Editing a minibinder against a nuclear transport factor 2 family protein

Target sequence: MAELTAQYALGVNQGWEGAAVDINALSDIFAPDAVWQSRMMGVRAAGLEAIVVGVEEGTRATDFAMHSYTNPVIQIDGERAHARWLLFIASRRHAGPPNMVYLEDVIGYVRTESGWRIQSVERRFGMELVEDASSHRNG

Starting binder, 89 residues: SKKSSKKKAEENSVNLKNINKVKFVLDKGSEIELTIKIEMEGKKSEALKKDSDVLRKASGLTKEQFDKLSDDDKEDVIDIIEEVISYMQ

Backbone model:
Amino acid sequence: MAELTAQYALGVNQGWEGAAVDINALSDIFAPDAVWQSRMMGVRAAGLEAIVVGVEEGTRATDFAMHSYTNPVIQIDGERAHARWLLFIASRRHAGPPNMVYLEDVIGYVRTESGWRIQSVERRFGMELVEDASSHRNG
Amino acid sequence: SKKSSKKKAEENSVNLKNINKVKFVLDKGSEIELTIKIEMEGKKSEALKKDSDVLRKASGLTKEQFDKLSDDDKEDVIDIIEEVISYMQ
């Protein structure tokens, strides 16, 4: 499960040696009927096809992104598991200053014939830090 | 840049309990509240158009409220919704 979650983070990372989002990797990460959502942000994508669209749209204007999952609290129950992760995303939009976003992901996993897959993501937004553009006024 | 007058504290910290509720100032200066609700579809072509019911529903506005938005207001609403979607990564 930690390996699968790391593969998801790698798949959505950008800018490392010119790497783009690896949309094709998402089909090996998510179950076909997986749900990605954030109730706090008002976003929901039901099914792999909708998740792919959401990731494409959410990453389109990003030049760099590093996703860091840490400190999981994991519970396994047979063919299913759940984990609460801390998530840090360092990113830079093409037209904007760099930012760091602090998040919590509750991830549900299911074991399939092809291995473990992500069945659900509930993302909660913690905090965003943005580089202060006013620091350029002193230059 | 005069944009540096934006408060650093506003940009460095966000209250998560209200992230889907956005205060929006109309061109005429009055204020409304957006309630963001985005259902991703398997198609990109139905994305955020100024005169679409999709944009209205994603912003949580009634038809009456939405019809009061200028074209410039609608573009700003699109930008807000695109920013929210950008957290889906």

The site spans the target's Trp36 to Ala45 stretch, a helix carrying Gly54 and Glu57, and strand residues including Arg93, Arg123 and Phe125. The binder meets it with loops around positions 16 to 20 and 38 to 40, and with its last helix and terminal residue, positions 82 to 89. Every structure here is modeled, and every binding verdict is a prediction drawn from a model. Each variant is compared with the parent, the best design so far.

1. Ile38Leu/Lys43Glu/Met88Pro ranks far worse. In the parent, Ile38 hydrogen-bonds through its backbone to target Gly42 and Arg44, and Met88 rests against target Trp36, Ile51 and Gly54, while Lys43 is peripheral. Proline could disrupt the last helix, but the variant cannot be placed reliably, so the cause is uncertain.

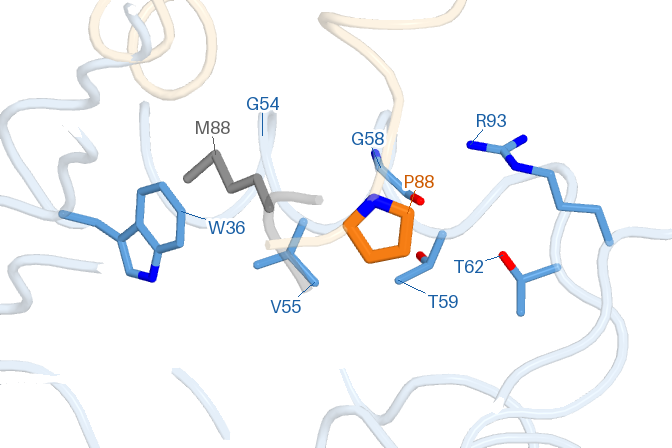
Met88Pro overlaid on the parent's pose near target Trp36 and Gly54, with the old side chain gray, the new one orange and target residues blue. These views use one predicted model apiece and draw its polar contacts as dashes; only those that persist from model to model count as bonds in the text.

2. Glu11Tyr/Ile19Met/Asn20Ile/Met88Ile is predicted to bind much worse, again without a dependable pose. The parent's Ile19 and Asn20 both engage target Met40 and Met41, whereas Glu11 has no steady partner. Branched isoleucine may fit poorly where flexible Met88 sat, but these edits cannot be separated.

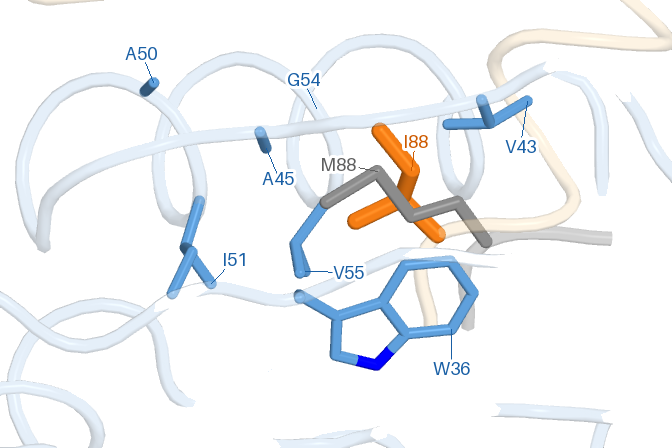
Met88Ile with target Trp36, Ile51 and Gly54.

3. Val14Met/Ile38Ser/Glu39Thr/Glu82Asp is strongly disfavored by the calculation, and its placement is unresolved. Serine removes the hydrophobic bulk that Ile38 set against target Val43. The edits also shorten Glu39, which lay along target Arg44, and Glu82, which formed a salt bridge with target Arg60. Any of these could matter; Val14 had no lasting contact.

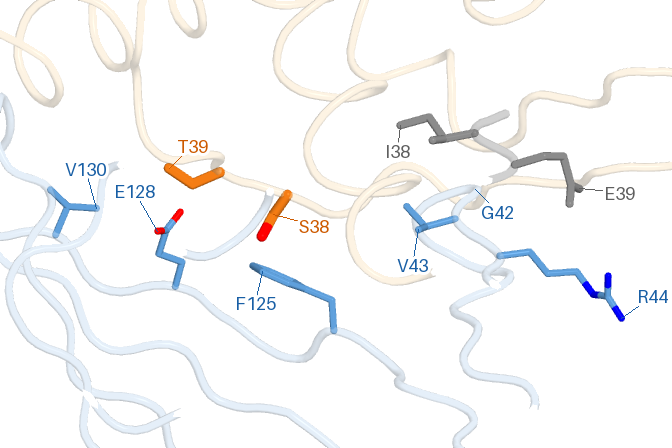
Ile38Ser and Glu39Thr overlaid on the parent's pose beside target Val43 and Arg44.

4. Lys8Asp/Lys17Ala/Ser86Trp is predicted to bind better and becomes the parent. Ser86 offered a hydrogen bond to target Arg93. Tryptophan instead lies against target Arg93, Asn99 and Val101 and hydrogen-bonds to target Thr62, while binder Glu83 gains a salt bridge to that arginine. A broad ring with a polar NH plausibly suits this mixed surface. Positions 8 and 17 have no steady contact, so Trp86 is the likeliest contributor, though it is not tested alone.

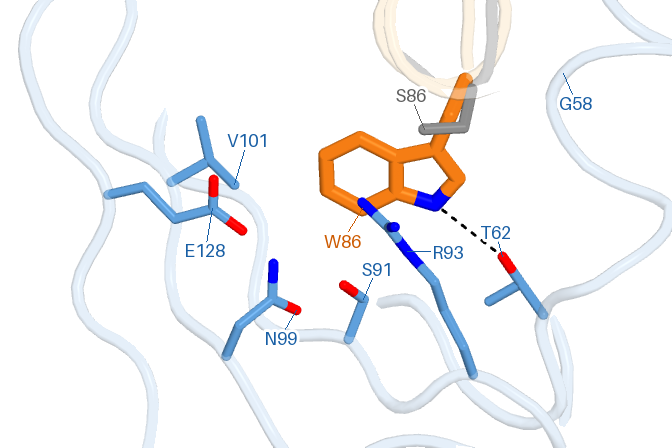
Ser86Trp among target Thr62, Arg93, Asn99 and Val101.

5. With Asn20Gln/Met40Arg/Glu83Asp, predicted binding is much weaker and no convincing pose emerges. The parent's Met40 nestles against target Ala45, Val53, Gly54 and Glu57, a largely nonpolar patch where arginine may be hard to bury. The other edits alter the residue bonded to the backbone of target Met40 and shorten the acid paired with target Arg93.

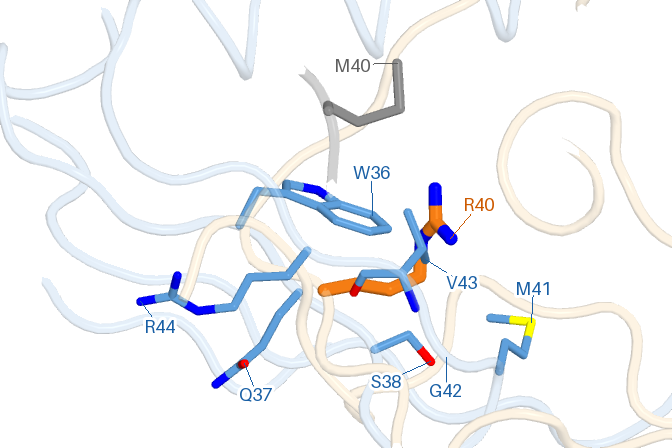
Met40Arg overlaid on the parent's pose near target Val43 and Arg44.

6. Ser1Tyr/Ile38Val/Ile85Glu is expected to hurt badly. Val38 keeps isoleucine's backbone bonds and its contact with target Val43, and position 1 stays out of contact. Ile85, however, leaned on target Glu57, and glutamate puts a like charge beside it. Repulsion is a reasonable explanation, and binder Met40 also loses touch with target Val53 and Glu57.

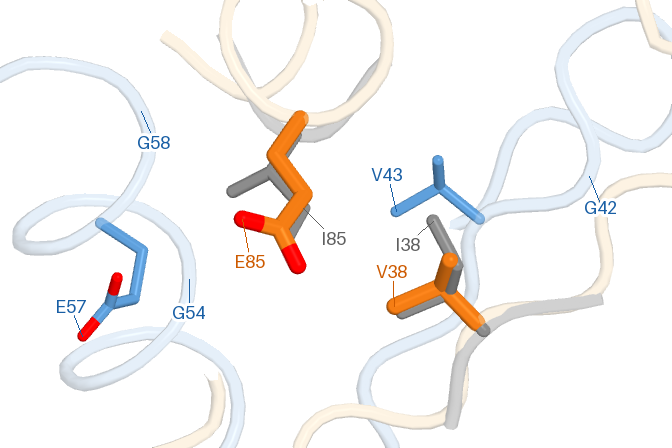
Ile38Val and Ile85Glu with target Val43, Gly54 and Glu57.

7. Glu11Arg/Ile38Val/Ile85Phe ranks worse. Val38 again preserves the local contacts, and Arg11 finds no partner. Phe85 reaches target Gly54 as well as Glu57, but binder Met40 and Ser45 lose their contacts with that glutamate. The ring may crowd its neighbors, although the valine could carry a cost of its own.

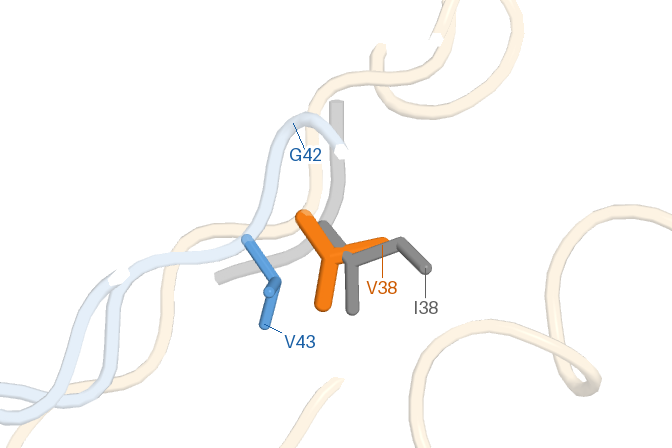
Ile38Val beside target Gly42 and Val43.

8. Lys2Tyr/Ala9Lys/Glu39Ala/Trp86Tyr is disfavored by the calculation. Ala39 gives up the salt bridge to target Arg44. Tyr86 stays against target Arg93 and hydrogen-bonds to target Ser91 and Asn99, but loses tryptophan's contacts with target Thr62 and Val101. These losses seem to outweigh a new contact between Tyr2 and target Met127; Lys9 makes none.

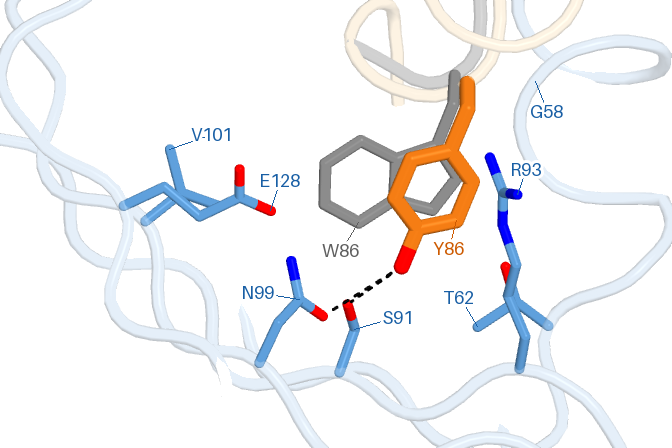
Trp86Tyr with target Thr62, Ser91, Arg93 and Asn99.

9. Lys2Thr/Ile36Asp/Ile38Lys is predicted to bind far worse, and the model cannot settle on a pose. Ile36 only grazed target Met41 and Gly42, while Ile38 lay against target Val43. Putting charges at both positions probably suits this nonpolar stretch poorly. Lys2 had no steady contact.

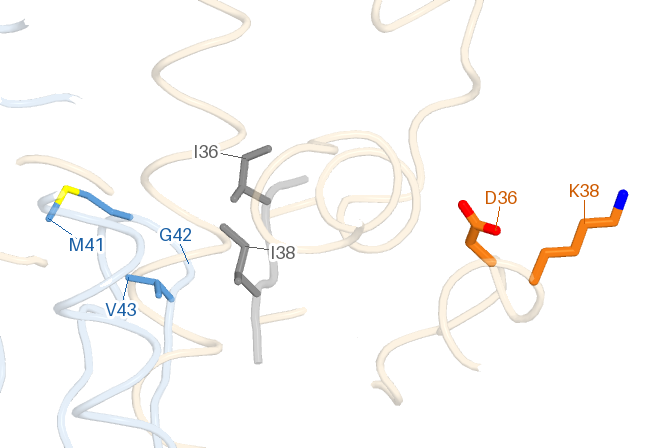
Ile38Lys and Ile36Asp overlaid on the parent's pose near target Met41, Gly42 and Val43.

10. Ser1Leu/Asn12Ala/Asn20Trp ranks far worse, with no trustworthy placement. Of the replaced residues, only Asn20 steadily touched the target, at Met40 and Met41. Isoleucine, glutamine and tryptophan here have all accompanied a lost pose. Asparagine may support the loop shape needed for its backbone bond, though it never changes alone.

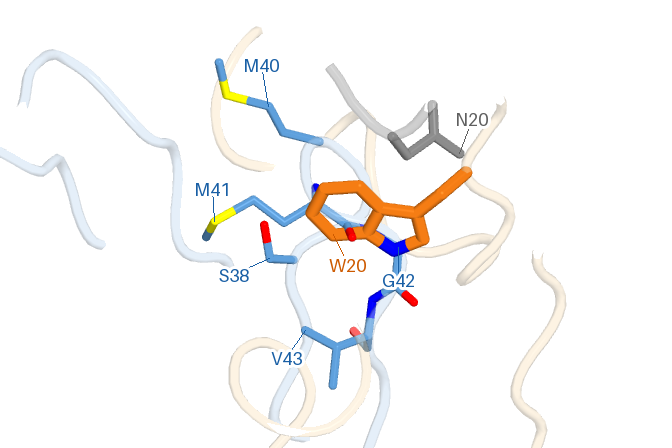
Asn20Trp overlaid on the parent's pose beside target Met40 and Met41.

11. For Ala9Gly/Glu83Gln/Gln89Ser, predicted binding is weaker. Neutral Gln83 removes a like-charge approach to target Glu128, but also the salt bridge to target Arg93. Ser89 hydrogen-bonds to target Gly58 and His67, yet gives up glutamine's snug fit against target His67 and Ile89. Either trade could explain the drop. Gly9 has no steady contact.

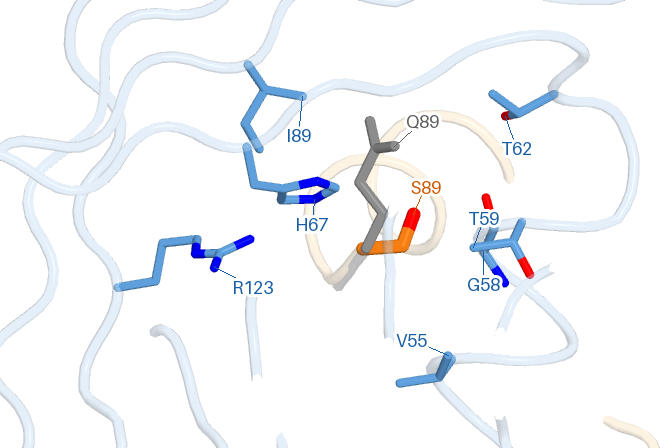
Gln89Ser with target Gly58, His67, Ile89 and Arg123.

12. Asn12Tyr/Ile19Leu/Lys43Tyr/Glu83Trp is expected to hurt. Leu19 stays against target Met41 and Phe125 and adds a backbone bond to target Met40, Tyr43 settles onto target Val53 and Glu57, and Tyr12 finds no partner. Against those gains, Trp83 forfeits the salt bridge to target Arg93, and binder Ser45 loses hydrogen bonds. As in variant 11, the missing acid may matter.

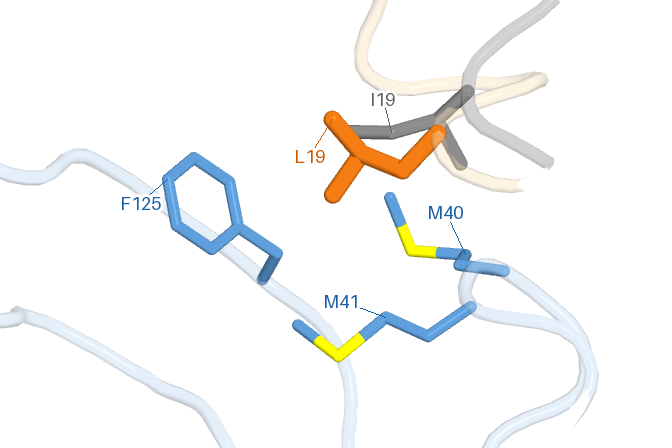
Ile19Leu against target Met40, Met41 and Phe125.

13. Lys2Tyr/Ala9Phe/Ile19Val/Ile85Arg is heavily disfavored by the calculation. The new aromatics make no steady contact, and Val19 retains target Met41 but loses target Met40 and Phe125. Arg85 might seem a natural partner for target Glu57, yet it merely brushes it, and binder Met40 loses target Gly54 and Glu57. An opposite charge nearby does not guarantee a salt bridge.

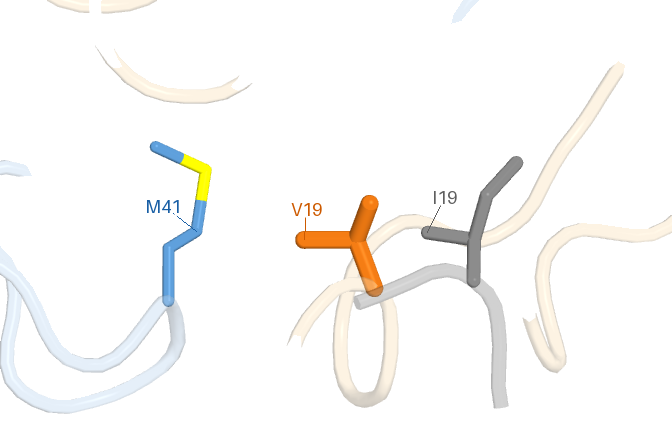
Ile19Val beside target Met41, with the parent overlaid on the variant's pose.

14. Leu16Pro/Ile19Gly/Gln89Trp is favored by the calculation and is carried forward. Trp89 keeps a backbone bond to the target, now with His67, and lies against target Trp36, Gly54 and Val55, a nonpolar surface suited to a large ring. Binder Met88 yields its packing against target Trp36 and Gly54 and picks up target Gln37. Gly19 makes little contact, but Pro16 moves from leucine's partner, target Met40, onto target Met41 and Phe125, perhaps compensating. Bulk at 19 is thus dispensable in this combination.

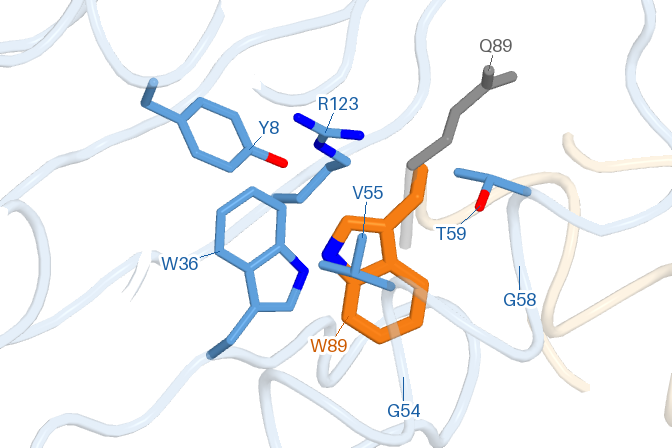
Gln89Trp with target Trp36, Gly54 and Val55.

15. Asp8Lys/Lys44Leu/Phe66Val/Val84Phe ranks better and becomes the parent, restoring the original Lys8. Val84 only skimmed target Met41 and Val43, whereas Phe84 sits against that methionine, a common partner for aromatic rings. Binder Ala17 also gains contact with target Phe125. Leu44 drops lysine's contact with target Glu57, and positions 8 and 66 have no steady partner. Phe84 is a plausible but unisolated cause.

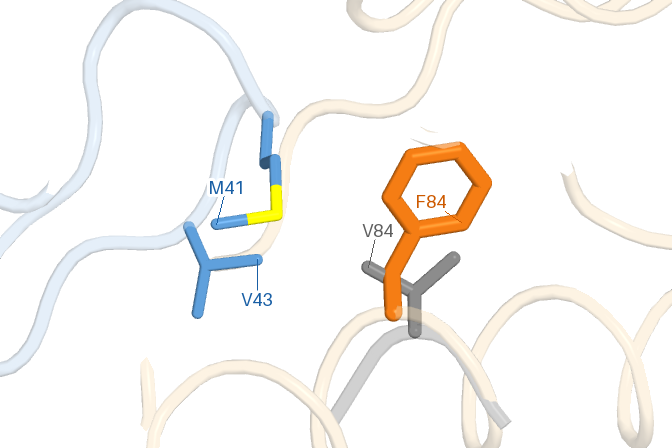
Val84Phe beside target Met41 and Val43.

16. Lys6Arg/Glu39Asn/Glu41Gln/Met88Tyr is predicted to bind much worse. Asn39 loses the salt bridge to target Arg44. Tyr88 keeps a backbone bond to target Arg123 but loses the one to target Trp36, along with methionine's contacts with target Gln37, Ser38 and Val43. Binder Tyr87 also leaves target Met41, suggesting a disturbed helix end. Contacts at 6 and 41 remain absent or marginal.

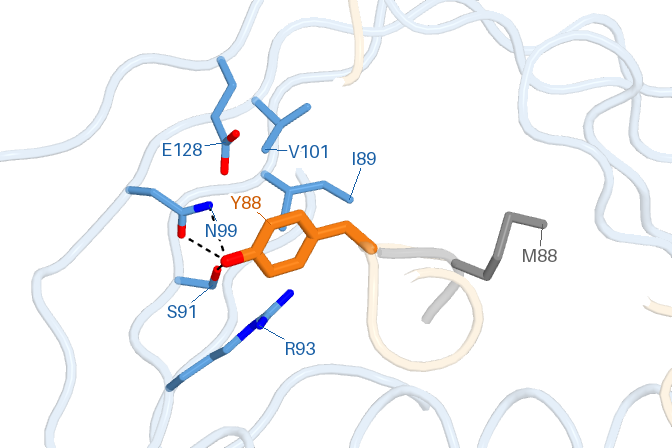
Met88Tyr with target Ile89, Ser91, Arg93 and Val101, the parent overlaid on the variant's pose.

Variant 15 is the best overall, with a confidently modeled interface and far stronger predicted binding than the start. It carries Leu16Pro/Lys17Ala/Ile19Gly/Lys44Leu/Phe66Val/Val84Phe/Ser86Trp/Gln89Trp.

Final sequence: SKKSSKKKAEENSVNPANGNKVKFVLDKGSEIELTIKIEMEGKLSEALKKDSDVLRKASGLTKEQVDKLSDDDKEDVIDIIEEFIWYMW

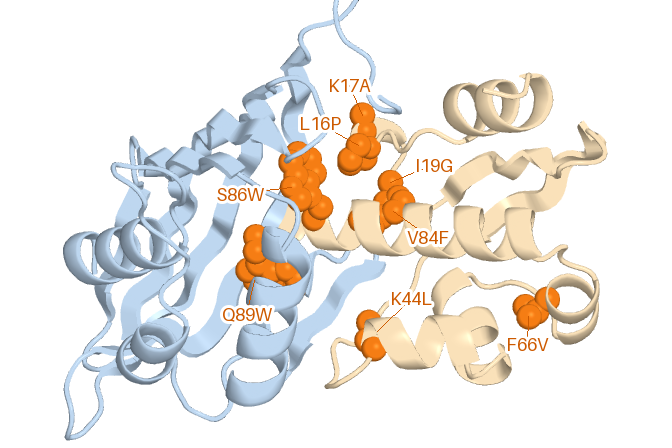
The final complex, with the target pale blue, the binder pale orange and side chains that differ from the start as orange spheres.

The predictions favor an aromatic-rich binder terminus: Phe84 on target Met41, Trp86 by target Thr62 and Arg93, the unedited Tyr87 against target Met41, Val101 and Phe125, and Trp89 by target Trp36 and Val55. Between them, they prefer compact, nonpolar Ile85 and flexible Met88. In the loops, they favor Pro16 and Ala17 against target Phe125, with Asn20, hydrophobic Ile38 and Met40 maintaining backbone bonds along target residues 40 to 44. Glu39 and Glu83 supply the acids for target Arg44 and Arg93.

The calculations argue against charges at binder positions 38, 40 and 85, against replacing Asn20 or Met88, and against shortening or neutralizing those glutamates. Since every variant combines edits, these preferences remain inferences about individual positions.